# Minibinder variants against a DNA polymerase beta-like region

The target is a DNA polymerase beta-like region from Bacillota.

Target sequence: MPQGPNIVTPIVQAFLSALAAQGIQVERAMLFGSWARGEAKEGSDIDLLVVSPDFSGMPAWRRWEVLGKAAAQVMEPVEALAYSPEELDLCLEREGNFVRHVLTREQTIDYVGKSSEEEARAD

Starting binder: QSKKKSKEELKKIEKLIKKILKNAEKKKKEFIEFSKKHGSEESMDEFDQMVGQKAAQIKYLLQ

A model of the two together, with the target as the first chain:
């Protein structure tokens, strides 16, 4: 059994698999918002920040299509903000930026970038 | 396209669409409040992503 932080872990993993099936290899998948804070109600959005070099040069409408299709496949209210690594770096340089606020001021859980489950081996 | 969806599946989809629409209104308010507090145009970009993605999700749910 994974030591995942909450009940949305299998949903996030299914969403990432649905993105991979569309050719999007996610490098960071950071849960934020009410689920990350332990304040979510039934039906709350599952808020993710996803980072992939496969988004580089992809126009916004295509990102919406890719993300919406993946969310439809998992049948859950998953909402992902999608950035390339370069775009994320630019967000982090700007005071007042929403993404920077999330990553510096909110509780987040990264499902990809840490590879923390294999680091532990302690289970 | 051709028929496909069972009655049970259509009920699940209807419920999910209602959640999506309710959540969109809540998220709109949250981004407006963030923009006022922080003066950030990029919260409007995140709002656009949210709207576009939810619209796409609804489209794929109804196919």
């Amino acid at each position: 059994m994974p030591q995942g932080p909450n009940i949305v872990t299998p949903i996030v993993q299914a969403f990432l698999s649905a993105l991979a099936a569309q050719g999007i290899q996610v490098e960071r998948a950071m849960l934020f918002g009410s689920w990350a804070r332990g304040e979510a109600k039934e039906g709350s959005d599952i808020d993710l920040l996803v980072v992939s070099p496969d988004f580089s040069g992809m126009p916004a409408w295509r990102r919406w299509e890719v993300l919406g299709k993946a969310a439809a496949q998992v049948m859950e209210p998953v909402e992902a903000l999608a950035y390339s690594p370069e775009e994320l770096d630019l967000c982090l340089e700007r005071e007042g930026n929403f993404v920077r606020h999330v990553l510096t001021r909110e509780q987040t859980i990264d499902y990809v970038g840490k590879s923390s489950e294999e680091e532990a081996r302690a289970d | 396209q051709s028929k496909k969806k069972s009655k049970e599946e259509l009920k699940k989809i209807e419920k999910l669409i209602k959640k999506i629409l309710k959540n969109a209104e809540k998220k709109k308010k949250e981004f407006i409040e963030f923009s006022k507090k922080h003066g950030s145009e990029e919260s409007m970009d995140e709002f656009d992503q949210m709207v576009g993605q939810k619209a796409a999700q609804i489209k794929y749910l109804l196919q």

All structures and outcomes here are computed predictions of the interface, not experimental measurements.

## N23Y+M50Y+A56R

N23Y+M50Y+A56R is predicted to weaken binding sharply relative to the starting design, which remains the incumbent. In the binder's first helix, N23 hydrogen-bonds to target D45 and the backbone of target G43; tyrosine keeps only the packing. In the second helix, Y50 still lies against target E79, and R56 adds a salt bridge to target E65. Binder K27 and K54 lose their salt bridges to target D45, so disruption around that aspartate may outweigh the gain.

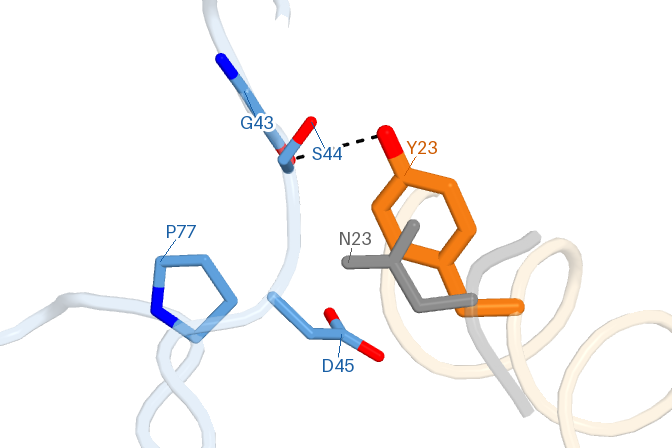
Binder N23Y beside target G43, S44 and D45, with the old side chain gray, the new one orange and the target's residues blue. Only one of the repeated predictions is pictured each time, with dashes for its possible hydrogen bonds; the description keeps to bonds found in a majority of the models.

## F34H+A56L+Y60D

With F34H+A56L+Y60D, predicted binding is greatly reduced. Binder F34, in the first helix, spans target G96, N97, F98 and H101, whereas the smaller, more polar histidine reaches only F98. Binder L56 adds contact with target W64, but D60 gives up the tyrosine's hydrogen bond to target E65 and brings negative charge near it. The salt bridge from binder K59 to that glutamate also disappears.

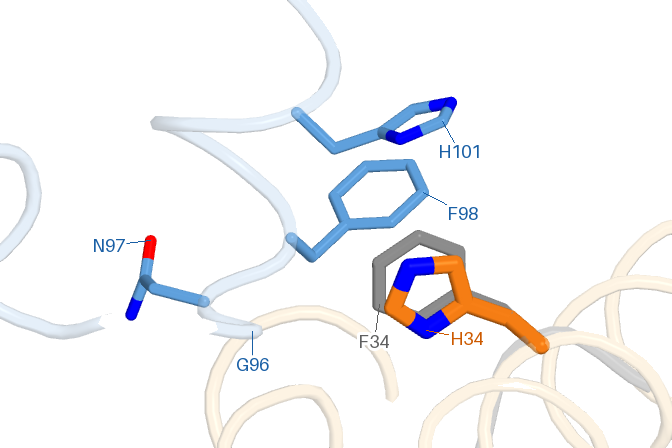
Binder F34H with target G96, N97, F98 and H101.

## L16F+M50E+Y60W

L16F+M50E+Y60W underperforms the incumbent in silico. Binder F16 and W60 preserve their predecessors' contacts, including the hydrogen bond from position 60 to target E65. The clearest liability is binder E50, which places a carboxylate next to target E79 where methionine was neutral. Binder K27 also loses its salt bridge to target D45.

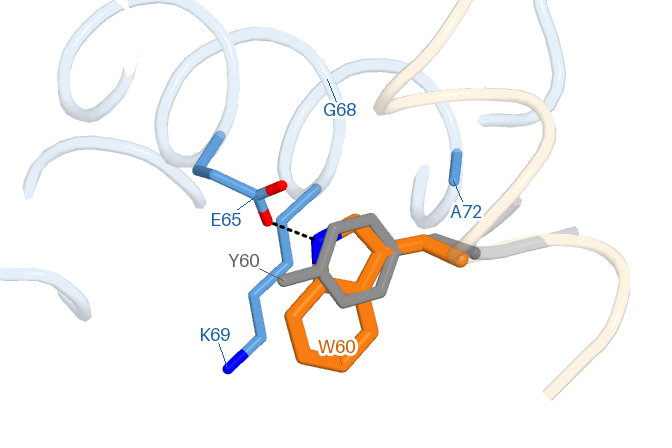
Binder Y60W with target E65, G68, K69 and A72.

## S43A+Q49D+Q53K

S43A+Q49D+Q53K is predicted to boost binding and becomes the incumbent. In the second helix, binder K53 keeps the glutamine's hydrogen bond to the target A80 backbone, lays its aliphatic stem along target W64 and L67, and forms a salt bridge with target E79. Binder D49 trades hydrogen bonds with target A82 and Y83 for one with W64, while A43 has no stable contact.

Binder K27 lets go of target E79. A lysine serving both a hydrophobic patch and an acid is a plausible source of the gain, though no variant isolates it.

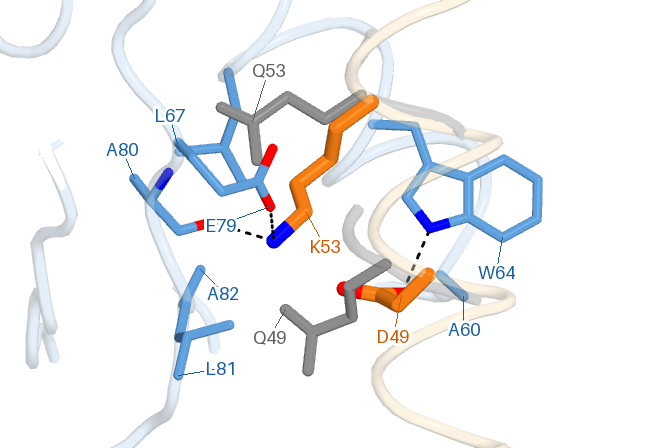
Binder Q53K and Q49D with target W64, L67, E79, A80 and A82.

## E42H+L61F

E42H+L61F ranks far below the new incumbent. Early in the second helix, binder E42 forms a salt bridge with target R94 and a hydrogen bond with target N97; histidine retains only an uncharged interaction with R94. Binder F61 extends from target A72 to M75, but binder Q57 loses its hydrogen bond to the target A71 backbone, perhaps displaced by the ring.

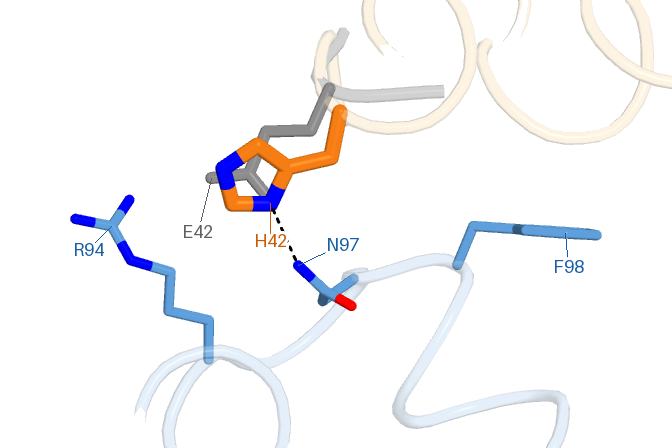
Binder E42H with target R94, N97 and F98.

## L16Y+F34I+D49N

L16Y+F34I+D49N is predicted to diminish binding substantially. Binder Y16 adds a hydrogen bond to the target E76 backbone, and N49 keeps the one to target W64. However, I34 fails to reach target F98 and H101, which the phenyl ring covered. Binder N23 loosens from target G43 and D45, and binder K27 from target D47, suggesting a poorly seated first helix.

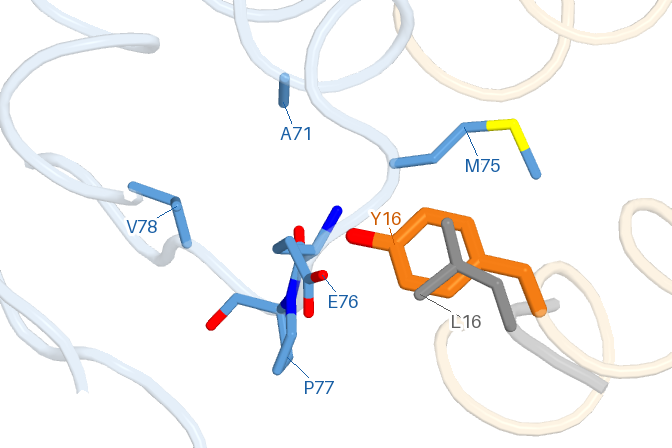
Binder L16Y with target M75, E76 and P77.

## K27R+K54L

For K27R+K54L, predicted binding is reduced. Binder R27 preserves the salt bridges to target D45 and D47. Binder L54, by contrast, gives up the lysine's pairing with target D45 and E79 and scarcely reaches the surface. Removing a positive charge from this acidic cluster is the likelier cost, although binder Q57 also loses its bond to the target A71 backbone.

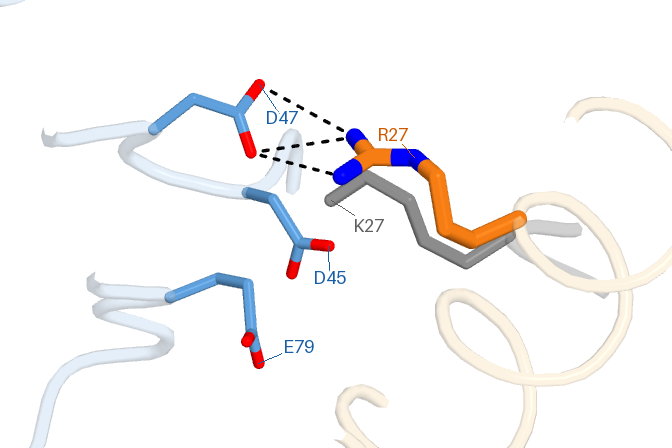
Binder K27R with target D45, D47 and E79.

## F34Y+Q57N+Y60D

F34Y+Q57N+Y60D ranks much lower, and the model cannot place this binder reliably, so its contacts are unknown. In the incumbent, binder Q57 hydrogen-bonds to the backbones of target A71 and E76, and binder Y60 to target E65. Shortening both side chains, adding an acid near E65 and altering the ring at binder position 34 could each contribute.

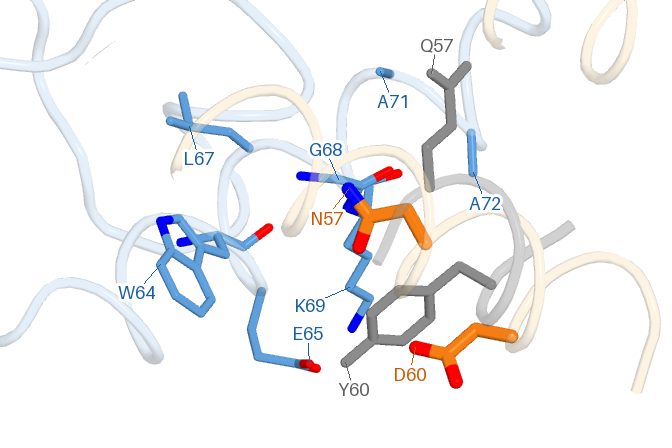
Binder Q57N and Y60D overlaid on the earlier design's pose, with target E65, G68, K69, A71 and A72.

## E46V+Q57T+Y60F

E46V+Q57T+Y60F leaves predicted binding essentially unchanged, and the incumbent stays. All three mutations, in the second helix, remove hydrogen bonds: from binder position 46 to target Y83, from 57 to the target backbone, and from 60 to target E65. In exchange, V46 gains contact with target L81 and F60 with target G68, while T57 stays against target A71 and A72. Nonpolar packing may compensate. Binder E42 also switches from target R94 to the F98 backbone.

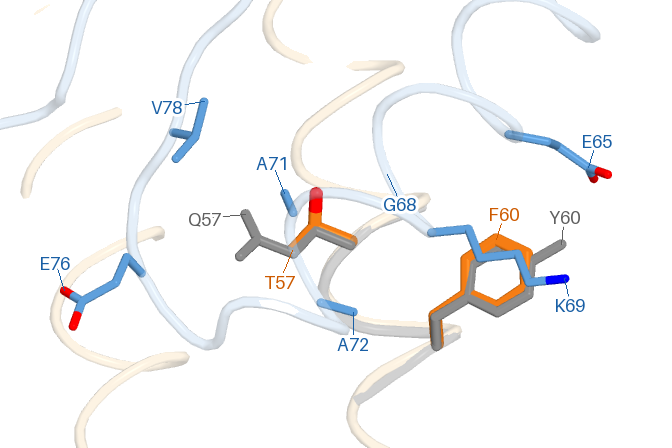
Binder Q57T and Y60F with target E65, G68, K69, A71, A72 and E76.

## D49Y+K59Y

D49Y+K59Y falls far behind the incumbent in silico. Binder Y49 spreads over target A60, R63 and W64 but lacks the aspartate's hydrogen bond to W64. Near the binder's C-terminus, Y59 makes no lasting contact where lysine paired with target E65. The added aromatic surface apparently cannot replace these polar interactions.

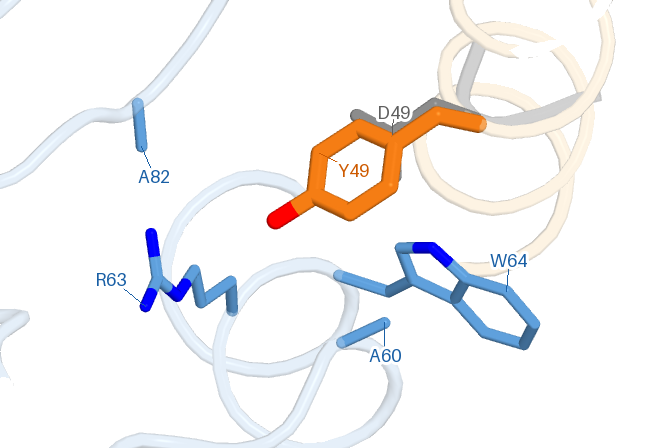
Binder D49Y with target A60, R63 and W64.

## L16Y+F34W

L16Y+F34W is predicted to weaken binding considerably. Binder Y16 again bonds to the target E76 backbone, but this time loses P77, and W34 holds target F98 without H101. Between them, binder K19 and N23 slip from the target loop around G43. Larger rings at both ends of this stretch may keep the first helix from lying flush.

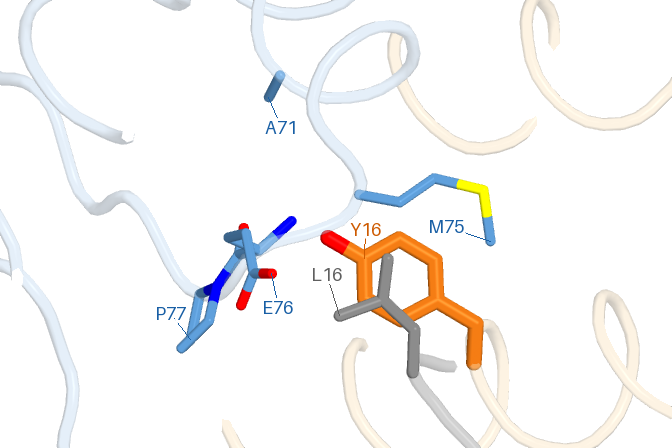
Binder L16Y with target A71, M75, E76 and P77.

## K27F+F34Y+Q57R

With K27F+F34Y+Q57R, predicted binding drops steeply. Neither binder F27 nor Y34 holds a stable contact, removing the salt bridges to target D45 and D47 and the packing against target F98 and H101. Binder R57 turns from the glutamine's backbone partners toward target V78 and E79. Binder K12 picks up target M75 and E76 while K19 and N23 leave target G43, consistent with a shifted first helix.

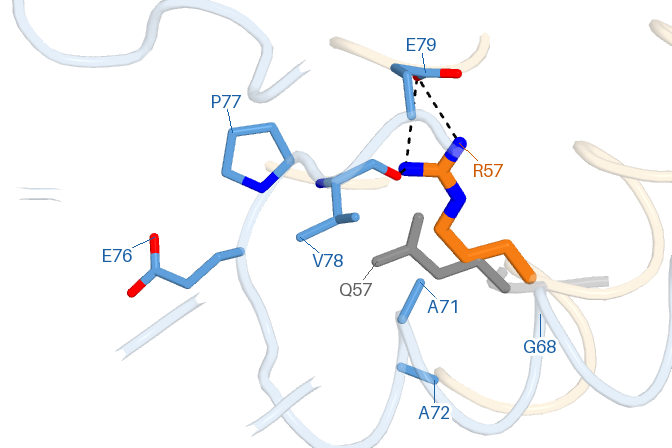
Binder Q57R with target A71, A72, E76, V78 and E79.

## I13A+L16F

I13A+L16F ranks well below the incumbent. Binder I13 and L16 both rest against target M75 from the first helix. Alanine is too short to do more than graze it, while F16 reaches the same target residues as leucine. Binder L61 moves onto M75, and binder Q57 loses its bond to the target A71 backbone. The original aliphatic pair probably fits this loop better.

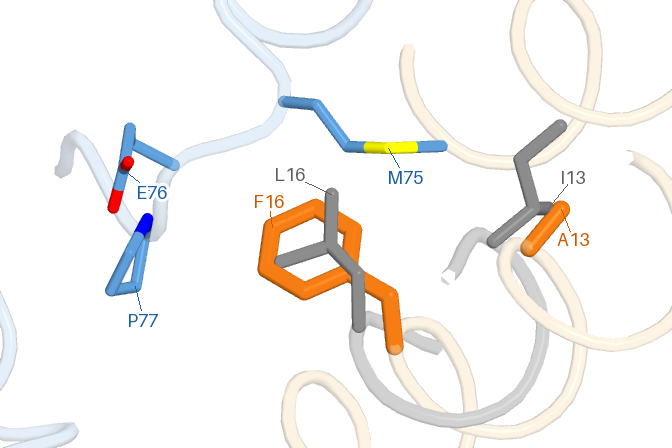
Binder L16F and I13A with target M75, E76 and P77.

## E42W+Q57W

E42W+Q57W is predicted to diminish binding markedly. Binder W42 touches target N97 but makes none of the glutamate's polar interactions. Binder W57 covers target A71, A72, E76 and P77 without the glutamine's backbone hydrogen bonds. Binder E46 and M50 lose target F98 and E79, respectively, as though the bulky rings prop the second helix away.

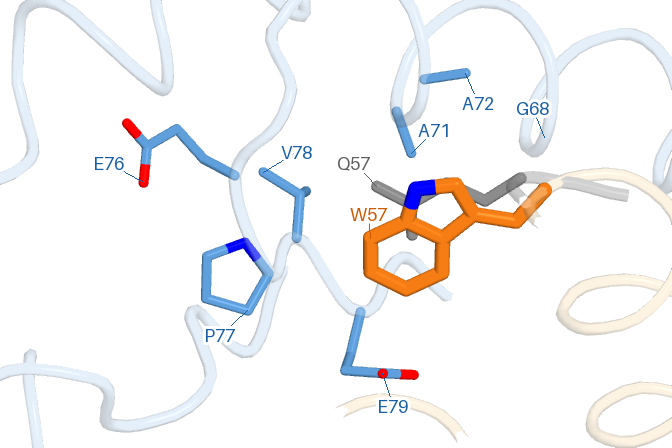
Binder Q57W with target A71, A72, E76 and P77.

## D49G+K53W+A56G

D49G+K53W+A56G underperforms by a wide margin in silico. Binder W53 contacts a broader surface and keeps the bond to the target A80 backbone, but cannot form a salt bridge with target E79. Binder G49 and G56 largely give up target W64, and binder K54 loses target D45. Glycines may also destabilize the second helix.

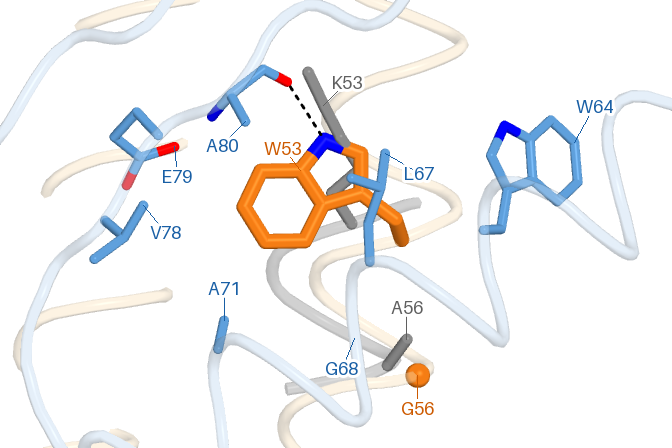
Binder K53W and A56G with target W64, L67, G68, E79 and A80.

## F34Y+G52V+K59F

For F34Y+G52V+K59F, predicted binding is strongly reduced. Here binder Y34 keeps target F98 and H101, so its contacts do not explain the drop. Binder V52 presses against target W64, and binder D49 loses its hydrogen bond to that residue, possibly through crowding. Binder F59 also abandons the salt bridge to target E65.

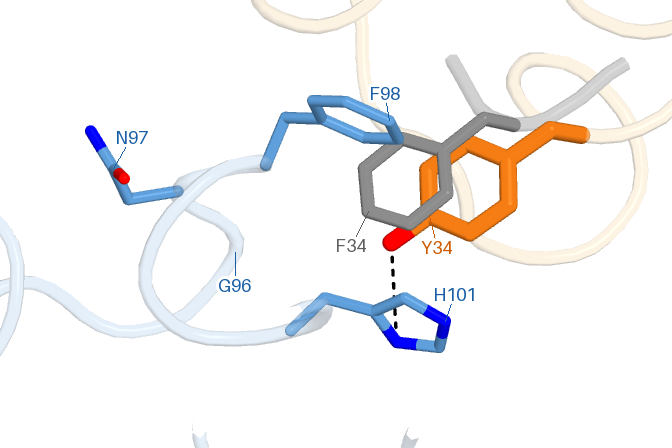
Binder F34Y with target G96, N97, F98 and H101.

## L16R+K19D+E42R

L16R+K19D+E42R ranks far lower than the incumbent. Binder R16 bonds to the target E76 backbone but loses P77, and D19, short and negative near an acidic surface, leaves target G43. Binder I13 and N23 lose contacts too. Binder R42 finds the backbones of target E95 and G96, but now shares the charge of its former partner, target R94.

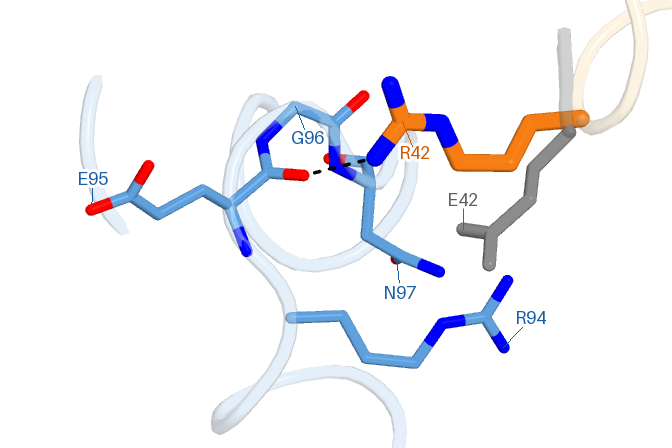
Binder E42R with target R94, E95, G96 and N97.

## K19I+E42Q

K19I+E42Q is predicted to strengthen binding and takes over as the incumbent. Binder I19 keeps contact with target G43 and adds P77, a nonpolar ring well suited to a branched aliphatic side chain. Binder Q42 gives up the salt bridge to target R94, instead resting against N97 and hydrogen-bonding to the F98 backbone. That salt bridge therefore appears dispensable, though either mutation could account for the gain.

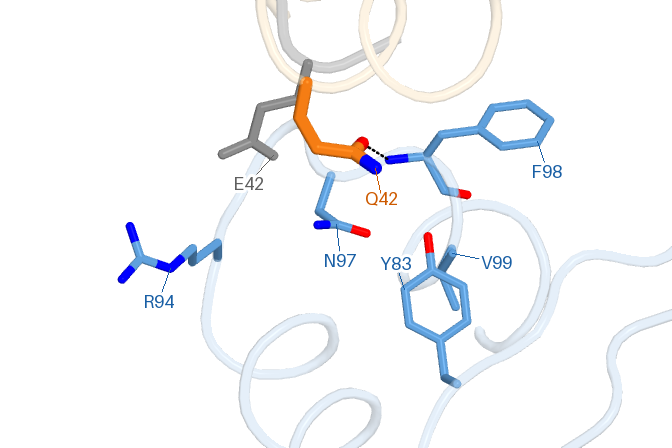
Binder E42Q with target R94, N97, F98 and V99.

## D49Q+K54R

D49Q+K54R is predicted to weaken binding relative to the updated incumbent. Binder Q49 keeps the hydrogen bond to target W64, and R54 keeps the salt bridges to target D45 and E79. Binder K53 loses some packing against target A80, but the contacts otherwise offer little explanation.

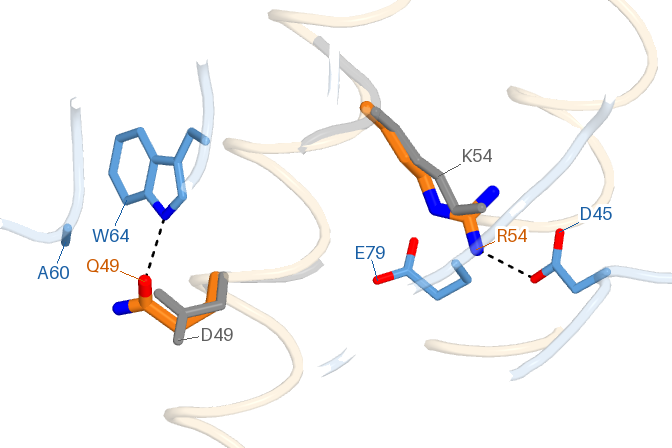
Binder D49Q and K54R with target D45, A60, W64 and E79.

## Final design

The best design in silico carries K19I+E42Q+S43A+Q49D+Q53K. It outranks the starting binder, and its interface is predicted with confidence.

Final binder: QSKKKSKEELKKIEKLIKIILKNAEKKKKEFIEFSKKHGSEQAMDEFDDMVGKKAAQIKYLLQ

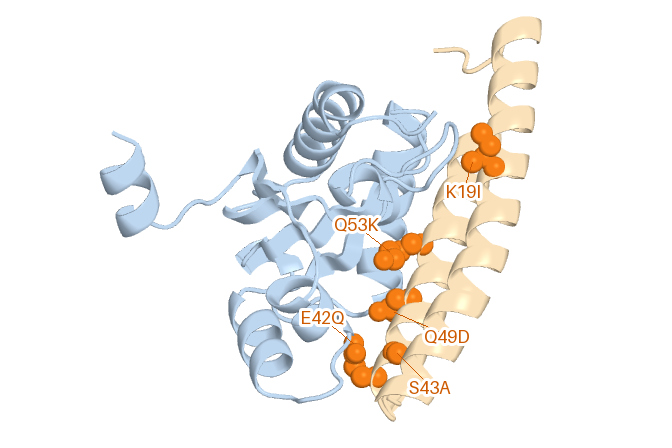
The final complex, with the target pale blue, the binder pale orange and side chains that differ from the start as orange spheres.

## What the predictions favor

Because mutations come in groups, these preferences are inferences. The predictions favor positive charge facing target D45, D47 and E79, supplied by binder K27, K53 and K54, with neutral M50 alongside. Binder K53 also packs against target W64 and L67, and K59 pairs with target E65.

Along the first helix, they favor aliphatic side chains at binder positions 13, 16 and 19, covering target M75, P77 and G43. Binder N23 supplies hydrogen bonds to target G43 and D45. Phenylalanines at 31 and 34 meet target F98, and every variant replacing F34 ranks far lower.

Along the second helix, they favor modest polar side chains: binder Q42 for the target F98 backbone, D49 for target W64, and Q57 for the target A71 and E76 backbones. Binder position 60 suits an aromatic ring against target E65 and K69, while valine at 46, threonine at 57 and phenylalanine at 60 are tolerated together.

The changes to avoid in the binder are acids at 19, 50 or 60, loss of positive charge at 27, 53, 54 or 59, and bulky rings at 16, 23, 42, 49 or 57. Extra contact surface tends not to improve predicted binding when it displaces salt bridges or backbone hydrogen bonds.